Changing a nanobody against a Streptomyces immunity protein

The target is immunity protein 50 of a polymorphic toxin system from Streptomyces.

Target sequence: MELINLSDEEQGVVVRILRGGKFGEQPEYDFLEAEIIVSSHFAQGRLDLSISGYDLEVWRALLVSLSSGRSVTWLESGRSPRLIVNPEGDSGCAEISVYDAPVSQIEVTVPVSIDANWISRHRSKLDAIEREFPLI

Starting nanobody, numbered sequentially along the chain: QVQLVESGGGLVQAGGSLRLSCAASGYTLKHQPVGWYRQAPGKERELVAGIGGGRNKGYYADSVKGRFTISRDNAKNTVYLQMNSLKPEDTAVYYCAAKGFYASSGPYWGQGTQVTVSS

Predicted starting complex, target first:
Amino acid sequence: MELINLSDEEQGVVVRILRGGKFGEQPEYDFLEAEIIVSSHFAQGRLDLSISGYDLEVWRALLVSLSSGRSVTWLESGRSPRLIVNPEGDSGCAEISVYDAPVSQIEVTVPVSIDANWISRHRSKLDAIEREFPLI
Amino acid sequence: QVQLVESGGGLVQAGGSLRLSCAASGYTLKHQPVGWYRQAPGKERELVAGIGGGRNKGYYADSVKGRFTISRDNAKNTVYLQMNSLKPEDTAVYYCAAKGFYASSGPYWGQGTQVTVSS
Repeated sequence: MELINLSDEEQGVVVRILRGGKFGEQPEYDFLEAEIIVSSHFAQGRLDLSISGYDLEVWRALLVSLSSGRSVTWLESGRSPRLIVNPEGDSGCAEISVYDAPVSQIEVTVPVSIDANWISRHRSKLDAIEREFPLI
Repeated sequence: QVQLVESGGGLVQAGGSLRLSCAASGYTLKHQPVGWYRQAPGKERELVAGIGGGRNKGYYADSVKGRFTISRDNAKNTVYLQMNSLKPEDTAVYYCAAKGFYASSGPYWGQGTQVTVSS
């Protein structure tokens, strides 16, 4: 299931949920296993990541900040992959950066075209993920 | 480098209490789920308690529910297991585990702390 899809016809960044994970046998998940995929004609990359319920709560709040045109950073923990989303105001574009620190220290920035409904679509994706994967 | 260090184990009489600590360095526990496990000699490692990321909501194995409480102190980057009404069957090595930021990483484990409950 896609949590994030910031792509156009040429390039983009996708965060896909692969499965839920549990420490024990409780009904709720402790975390989600996911991947970040960067795709373009020039470069392609993949990072795996683990997502907590806190990370999803933060993403929902960041979607509000993005709706007001502010740049956001998701997964701010200093030692994890980070996703930076920088809208270009009314230009119909955004810059999406993926930073893999401290491991490779590589940062990839991908400009994408976005439409007027992209934030509402991402709220719907988040709602669907939370329904499919109840987190504790 | 990520390190988890358990402490607070020891010898205690049945009915007594202990508080275990799991302190992390090189890793922030605030945003991550953490589990406490135990392993008695000749038995498989079992989950005792877990705590979700960012919220102080804990869950417990049936065998310890009502007696053990998991909690988090983000200022000290530490997760605790308060163990009350201890029984001889609680005797085990106790481990904390934390999930890494990469799906392929970890879980990270500490070296364990021995808890021995005498009759």

All structures and binding effects here are computed predictions, not measurements.

The first design makes the change F101D in CDR3 and is predicted to bind much more weakly than the starting baseline. The binder's Phe101 rests against the target's Arg79 and Ser80 and makes a backbone-to-backbone hydrogen bond with Ser50. Aspartate forms a salt bridge to Arg79 but loses those contacts, including the backbone bond. The charge pair apparently cannot make up for them, and the baseline stays.

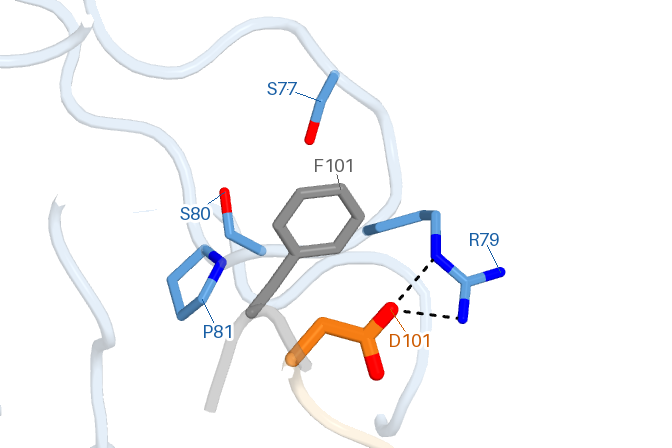
F101D, with the old side chain in gray, the new one in orange, and target residues Ser77, Arg79, Ser80 and Pro81 in blue. Throughout, dashed lines are the polar contacts of just the one model drawn; the description keeps to bonds found in a majority of the models.

Taken alone, the Y102R variant is predicted to bind about as tightly as the baseline. Tyr102 in CDR3 lies against the target's Asp48, Pro81 and Val103 and hydrogen-bonds to Asp100. Arginine gives up Val103 but forms salt bridges with both aspartates. This looks like an even trade, and the change is not kept.

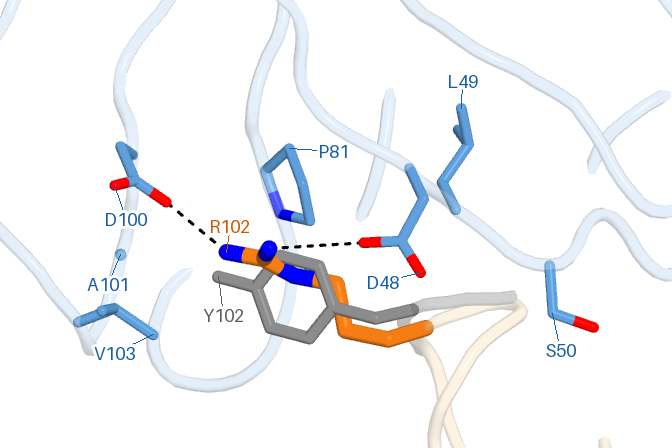
Y102R with target residues including Asp48, Pro81, Asp100 and Val103.

The next change is S105E, also in CDR3, and the predicted hold on the target is tighter. Neither serine nor glutamate makes a lasting target contact, so the position's own contacts do not explain the gain. Elsewhere, the binder's Pro33 and Lys99 reach the target's Ser52, and Lys99 hydrogen-bonds to the Ser50 backbone, suggesting an indirect effect. S105E joins the baseline.

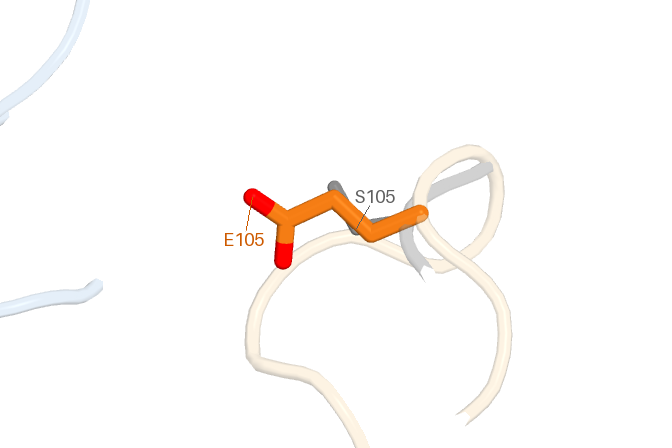
S105E, with no target residue close enough to be drawn.

Under Y27E+Y102V, predicted affinity drops sharply. The model cannot place this variant reliably, so its contacts are unknown. Tyr27 in CDR1 has no consistent target contact in the baseline, whereas Tyr102 spans the target's Asp48, Pro81 and Val103 and bonds to Asp100 and the Ala101 backbone. Valine may be too short and nonpolar for that role, though either change could be responsible. Both are dropped.

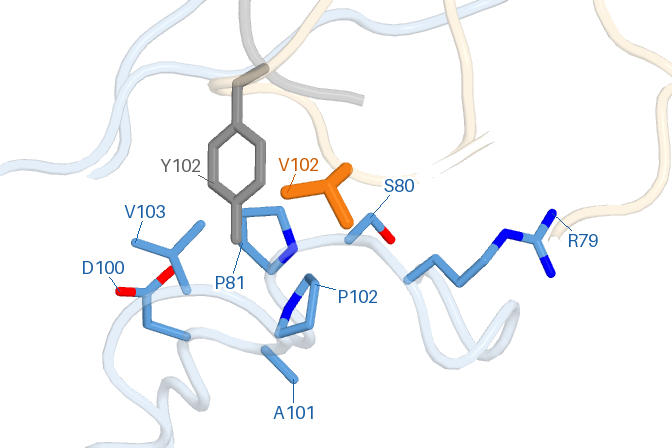
Y102V, with the variant laid onto the earlier pose, beside target residues including Pro81, Asp100 and Val103.

On the next prediction, F101Y+S104G would make binding much weaker. In CDR3, Tyr101 keeps the backbone bond to the target's Ser50 and the contacts with Arg79 and Ser80, but loses Ser77. The binder's Ser104 bonds to the target's Asp48 through both backbone and side chain, while glycine only brushes Glu33. Losing that anchor is a plausible cause, although it is not isolated. The baseline stands.

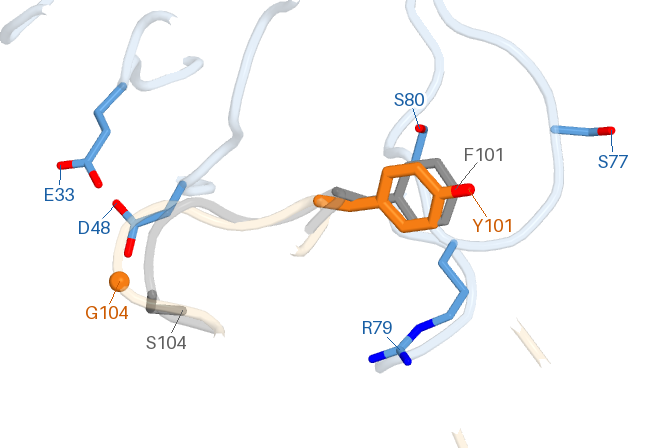
F101Y+S104G with target residues Glu33, Asp48, Ser77, Arg79 and Ser80.

The G52A+G53P variant is expected to bind far less tightly than the baseline. These CDR2 glycines only graze the target, both at Ile136 and Gly53 also at Tyr54. Glycine allows backbone shapes that alanine and especially proline resist, so the loop may be distorted, but there is no dependable pose to check. Neither change is kept.

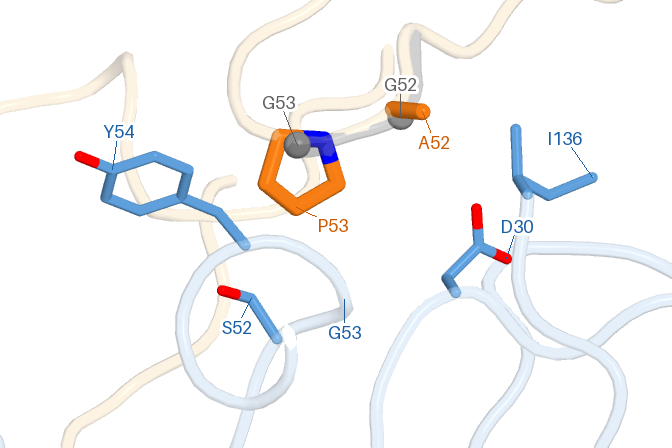
G52A+G53P, with the variant laid onto the earlier pose, near target residues including Ser52, Tyr54 and Ile136.

With G52V+A103V, the computed hold is much looser, and again no reliable pose emerges. In the baseline, Ala103 of CDR3 sits against the target's Glu33 and Asp48, its backbone bonded to the latter. A branched valine could crowd these strand residues, or could strain CDR2 in place of Gly52. Both changes are discarded.

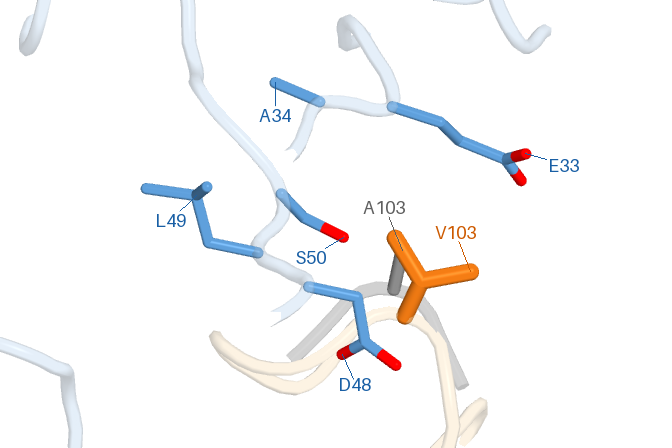
A103V with target residues including Glu33, Asp48, Leu49 and Ser50.

Under T28D+Y59W, modelled affinity falls steeply. Position 28 in CDR1 goes from no regular contact to a light touch on the target's Ser77. Tyr59 in CDR2 hydrogen-bonds to the target's Gln26 and Asp30 and lies against them and Ile136. Tryptophan, larger and without the hydroxyl, keeps only a contact with Gln26. That loss may explain the result, although the changes are not separated. The baseline is unchanged.

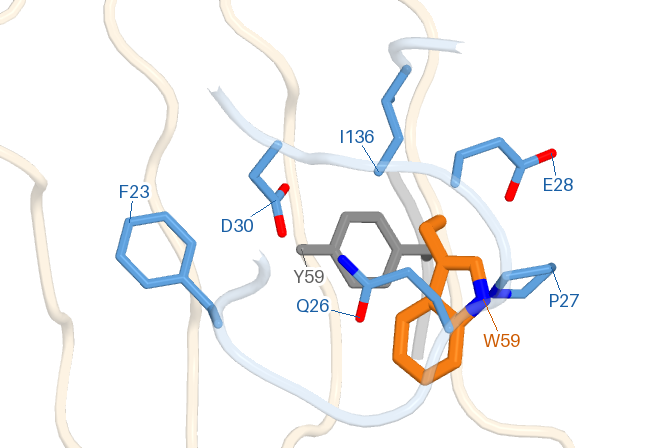
Y59W with target residues including Gln26, Asp30 and Ile136.

K99R+Y102R, both in CDR3, would make binding weaker on this prediction. Compared with lysine, Arg99 adds a hydrogen bond to the target's Ser50 and a salt bridge to Asp55, but leaves Ile51 and Ser52. Arg102 keeps the tyrosine's neighbors and forms a salt bridge with the target's Asp100. The contacts do not clearly explain the decline, a reminder that extra salt bridges guarantee nothing. The pair is not kept.

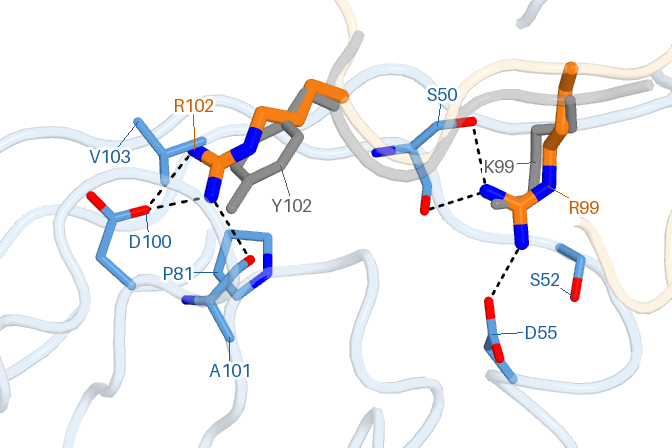
K99R+Y102R with target residues including Ser50, Asp55, Pro81 and Asp100.

The H31R+F101D variant is predicted to bind more tightly than the baseline. His31 in CDR1 rests only on the target's Tyr54. The longer, positive arginine keeps that contact, forms a salt bridge with Asp55 on the same helix, and hydrogen-bonds to Ser80 and the Ser50 backbone, while its own backbone bonds to Ser52. The binder's Asp101 this time retains its backbone bond to the target's Ser50 and its contacts with Arg79 and Ser80. Arg31's network is an attractive explanation, but H31R is never tried alone, and the effect of F101D appears to depend on its surroundings. Both join S105E in the baseline.

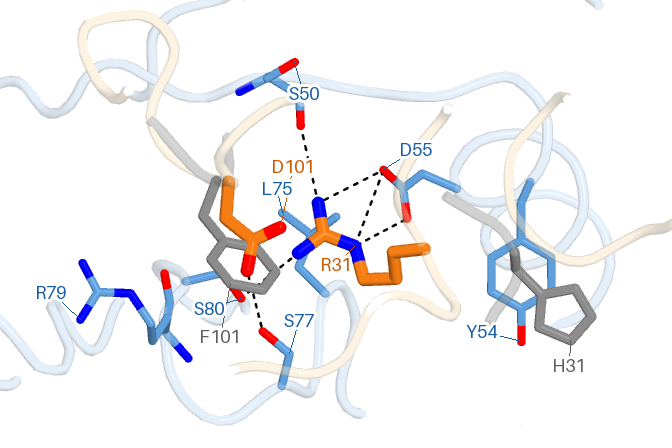
H31R+F101D with target residues including Ser50, Tyr54, Asp55, Arg79 and Ser80.

The next change, V34L in CDR1, leaves the predicted hold about the same. Valine and leucine both just skim the target's Phe23, so the extra carbon seems to find little to do. Despite small contact shifts elsewhere, the baseline stays.

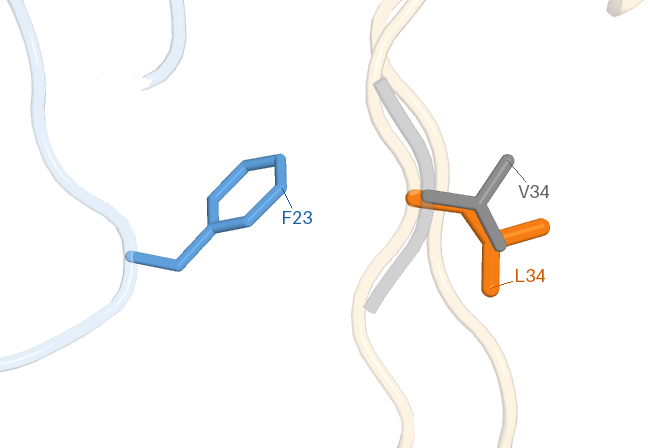
V34L beside the target's Phe23.

Under I51T+S104N, affinity is expected to go down sharply. Position 51 in CDR2 has only marginal contact with the target's Ile136 either way. Asn104 loses both of the serine's hydrogen bonds to the target's Asp48 and finds no stable replacement. With the earlier glycine variant, this suggests that serine's short reach and hydroxyl suit the site, though both designs include a second change. Neither change is kept.

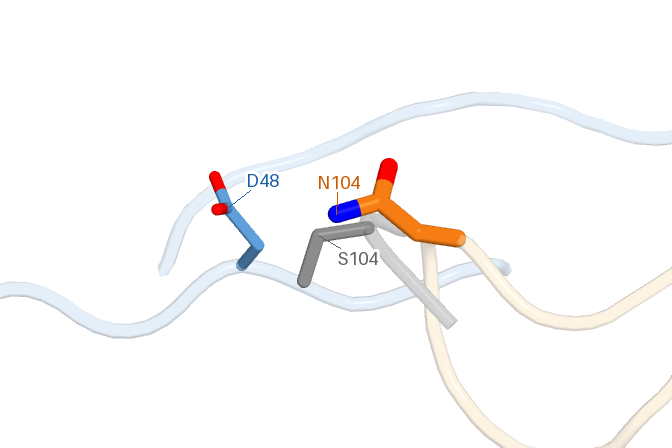
S104N beside the target's Asp48.

The prediction for G52P+G100A is weaker binding. Pro52 in CDR2 meets the target's Ile136 more fully than glycine does, while position 100 in CDR3 remains at the fringe of the target's Ser50. Meanwhile, the binder's Arg31 loses its bond to the Ser50 backbone and its close fit against Asp55, and Lys30 leaves the target's Tyr54. Replacing the glycines may shift the neighboring CDR1. The baseline stands.

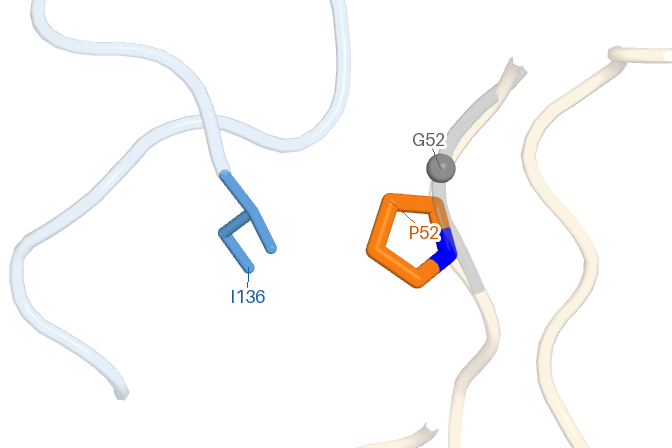
G52P beside the target's Ile136.

The V34Y+R55K variant is predicted to bind less tightly than the baseline. Tyr34 in CDR1 still only grazes the target's Phe23. Arg55 in CDR2 forms a salt bridge with the target's Glu57, whereas lysine lies against Ile136 instead, so keeping the charge does not keep the partner. The binder's Arg31 also loses its bonds to the target's Ser50 and Ser52. These losses could account for the result, and the pair is dropped.

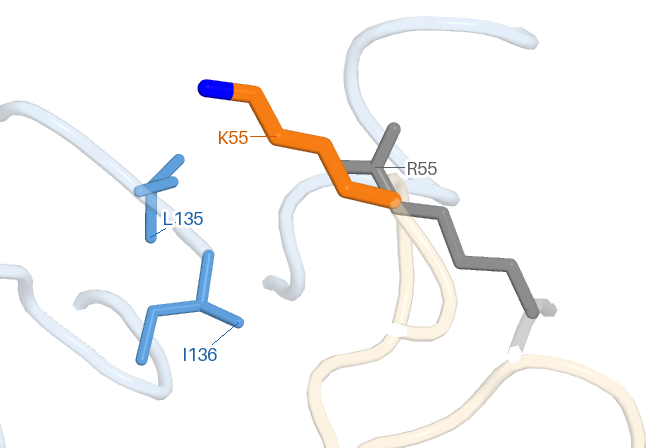
R55K, with the old binder laid onto the new pose, beside the target's Leu135 and Ile136.

For G53K+Y59E, both in CDR2, the predicted hold is far looser, with no trustworthy pose. Lysine adds bulk where glycine just reaches the target's Ser52 and Tyr54. Glutamate removes the ring and hydroxyl of Tyr59 and would put a negative charge near the target's Asp30. Either could be harmful, and neither is kept.

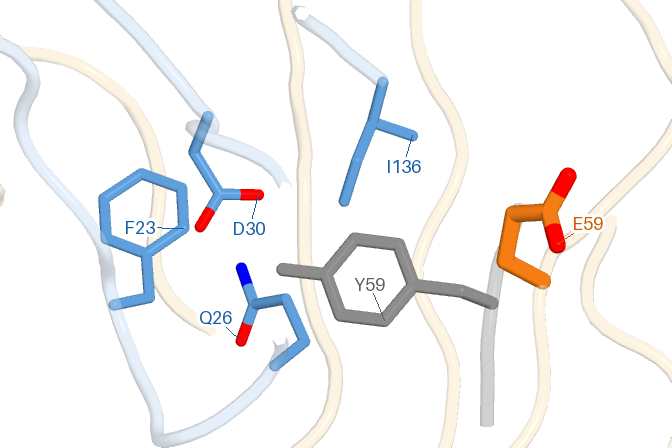
Y59E with target residues Phe23, Gln26, Asp30 and Ile136.

Under K99R+P107N, both in CDR3, predicted affinity goes up. Lys99 lies against the target's Phe31 and Ser50. Arginine now contacts both Phe23 and Phe31 and forms a salt bridge with Glu33, a different partner from the Asp55 it found earlier. Its flat, charged tip suits aromatic rings next to an acid. Asn107 brushes the target's Phe23, where proline had no steady contact, and may also free the loop. The credit cannot be divided, and both changes are kept.

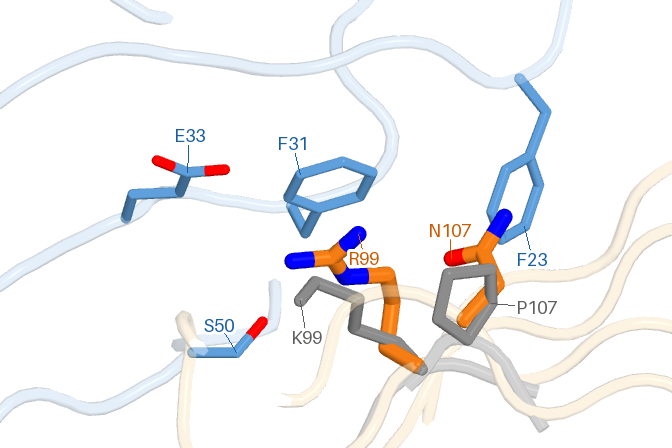
K99R+P107N with target residues Phe23, Phe31, Glu33 and Ser50.

This last design is the best overall. It carries H31R, K99R, F101D, S105E and P107N, has a confidently modelled interface, and is predicted to bind much more strongly than the starting nanobody. Its Glu105 now forms a salt bridge with the target's Arg79.

Final sequence: QVQLVESGGGLVQAGGSLRLSCAASGYTLKRQPVGWYRQAPGKERELVAGIGGGRNKGYYADSVKGRFTISRDNAKNTVYLQMNSLKPEDTAVYYCAARGDYASEGNYWGQGTQVTVSS

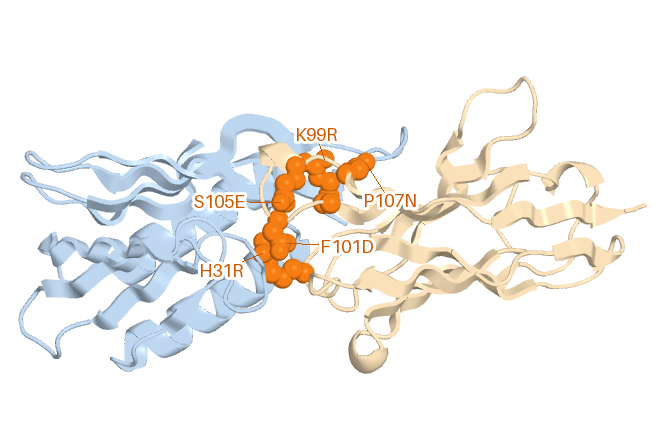
The final complex, with the target in pale blue, the binder in pale orange, and side chains that differ from the start as orange spheres.

The predictions favor a binder whose CDR3 lies along the target's strand from Asp48 to Ser50, with a backbone bond from position 101, a small alanine at 103 and a serine at 104 to hold Asp48. Position 102 suits a long side chain that can bond to the target's Asp100, either tyrosine or, in the starting context, arginine. The best combination places arginine at 31, facing the target's Tyr54 and Asp55, and at 99, facing Phe23, Phe31 and Glu33, with acidic residues at 101 and 105 near the target's Arg79. The binder's Tyr59 supplies a ring and hydroxyl for the target's Gln26 and Asp30, while Pro33 and the framework's Leu47 provide nonpolar contact with the target's Phe23.

The predictions argue against replacing Ser104, Tyr59 or the CDR2 glycines at 52 and 53, and against valine at 102 or 103, though all this evidence comes from paired changes. They also discourage gaining a salt bridge at the cost of existing backbone bonds and packing: charged residues are favored here only in the right combination.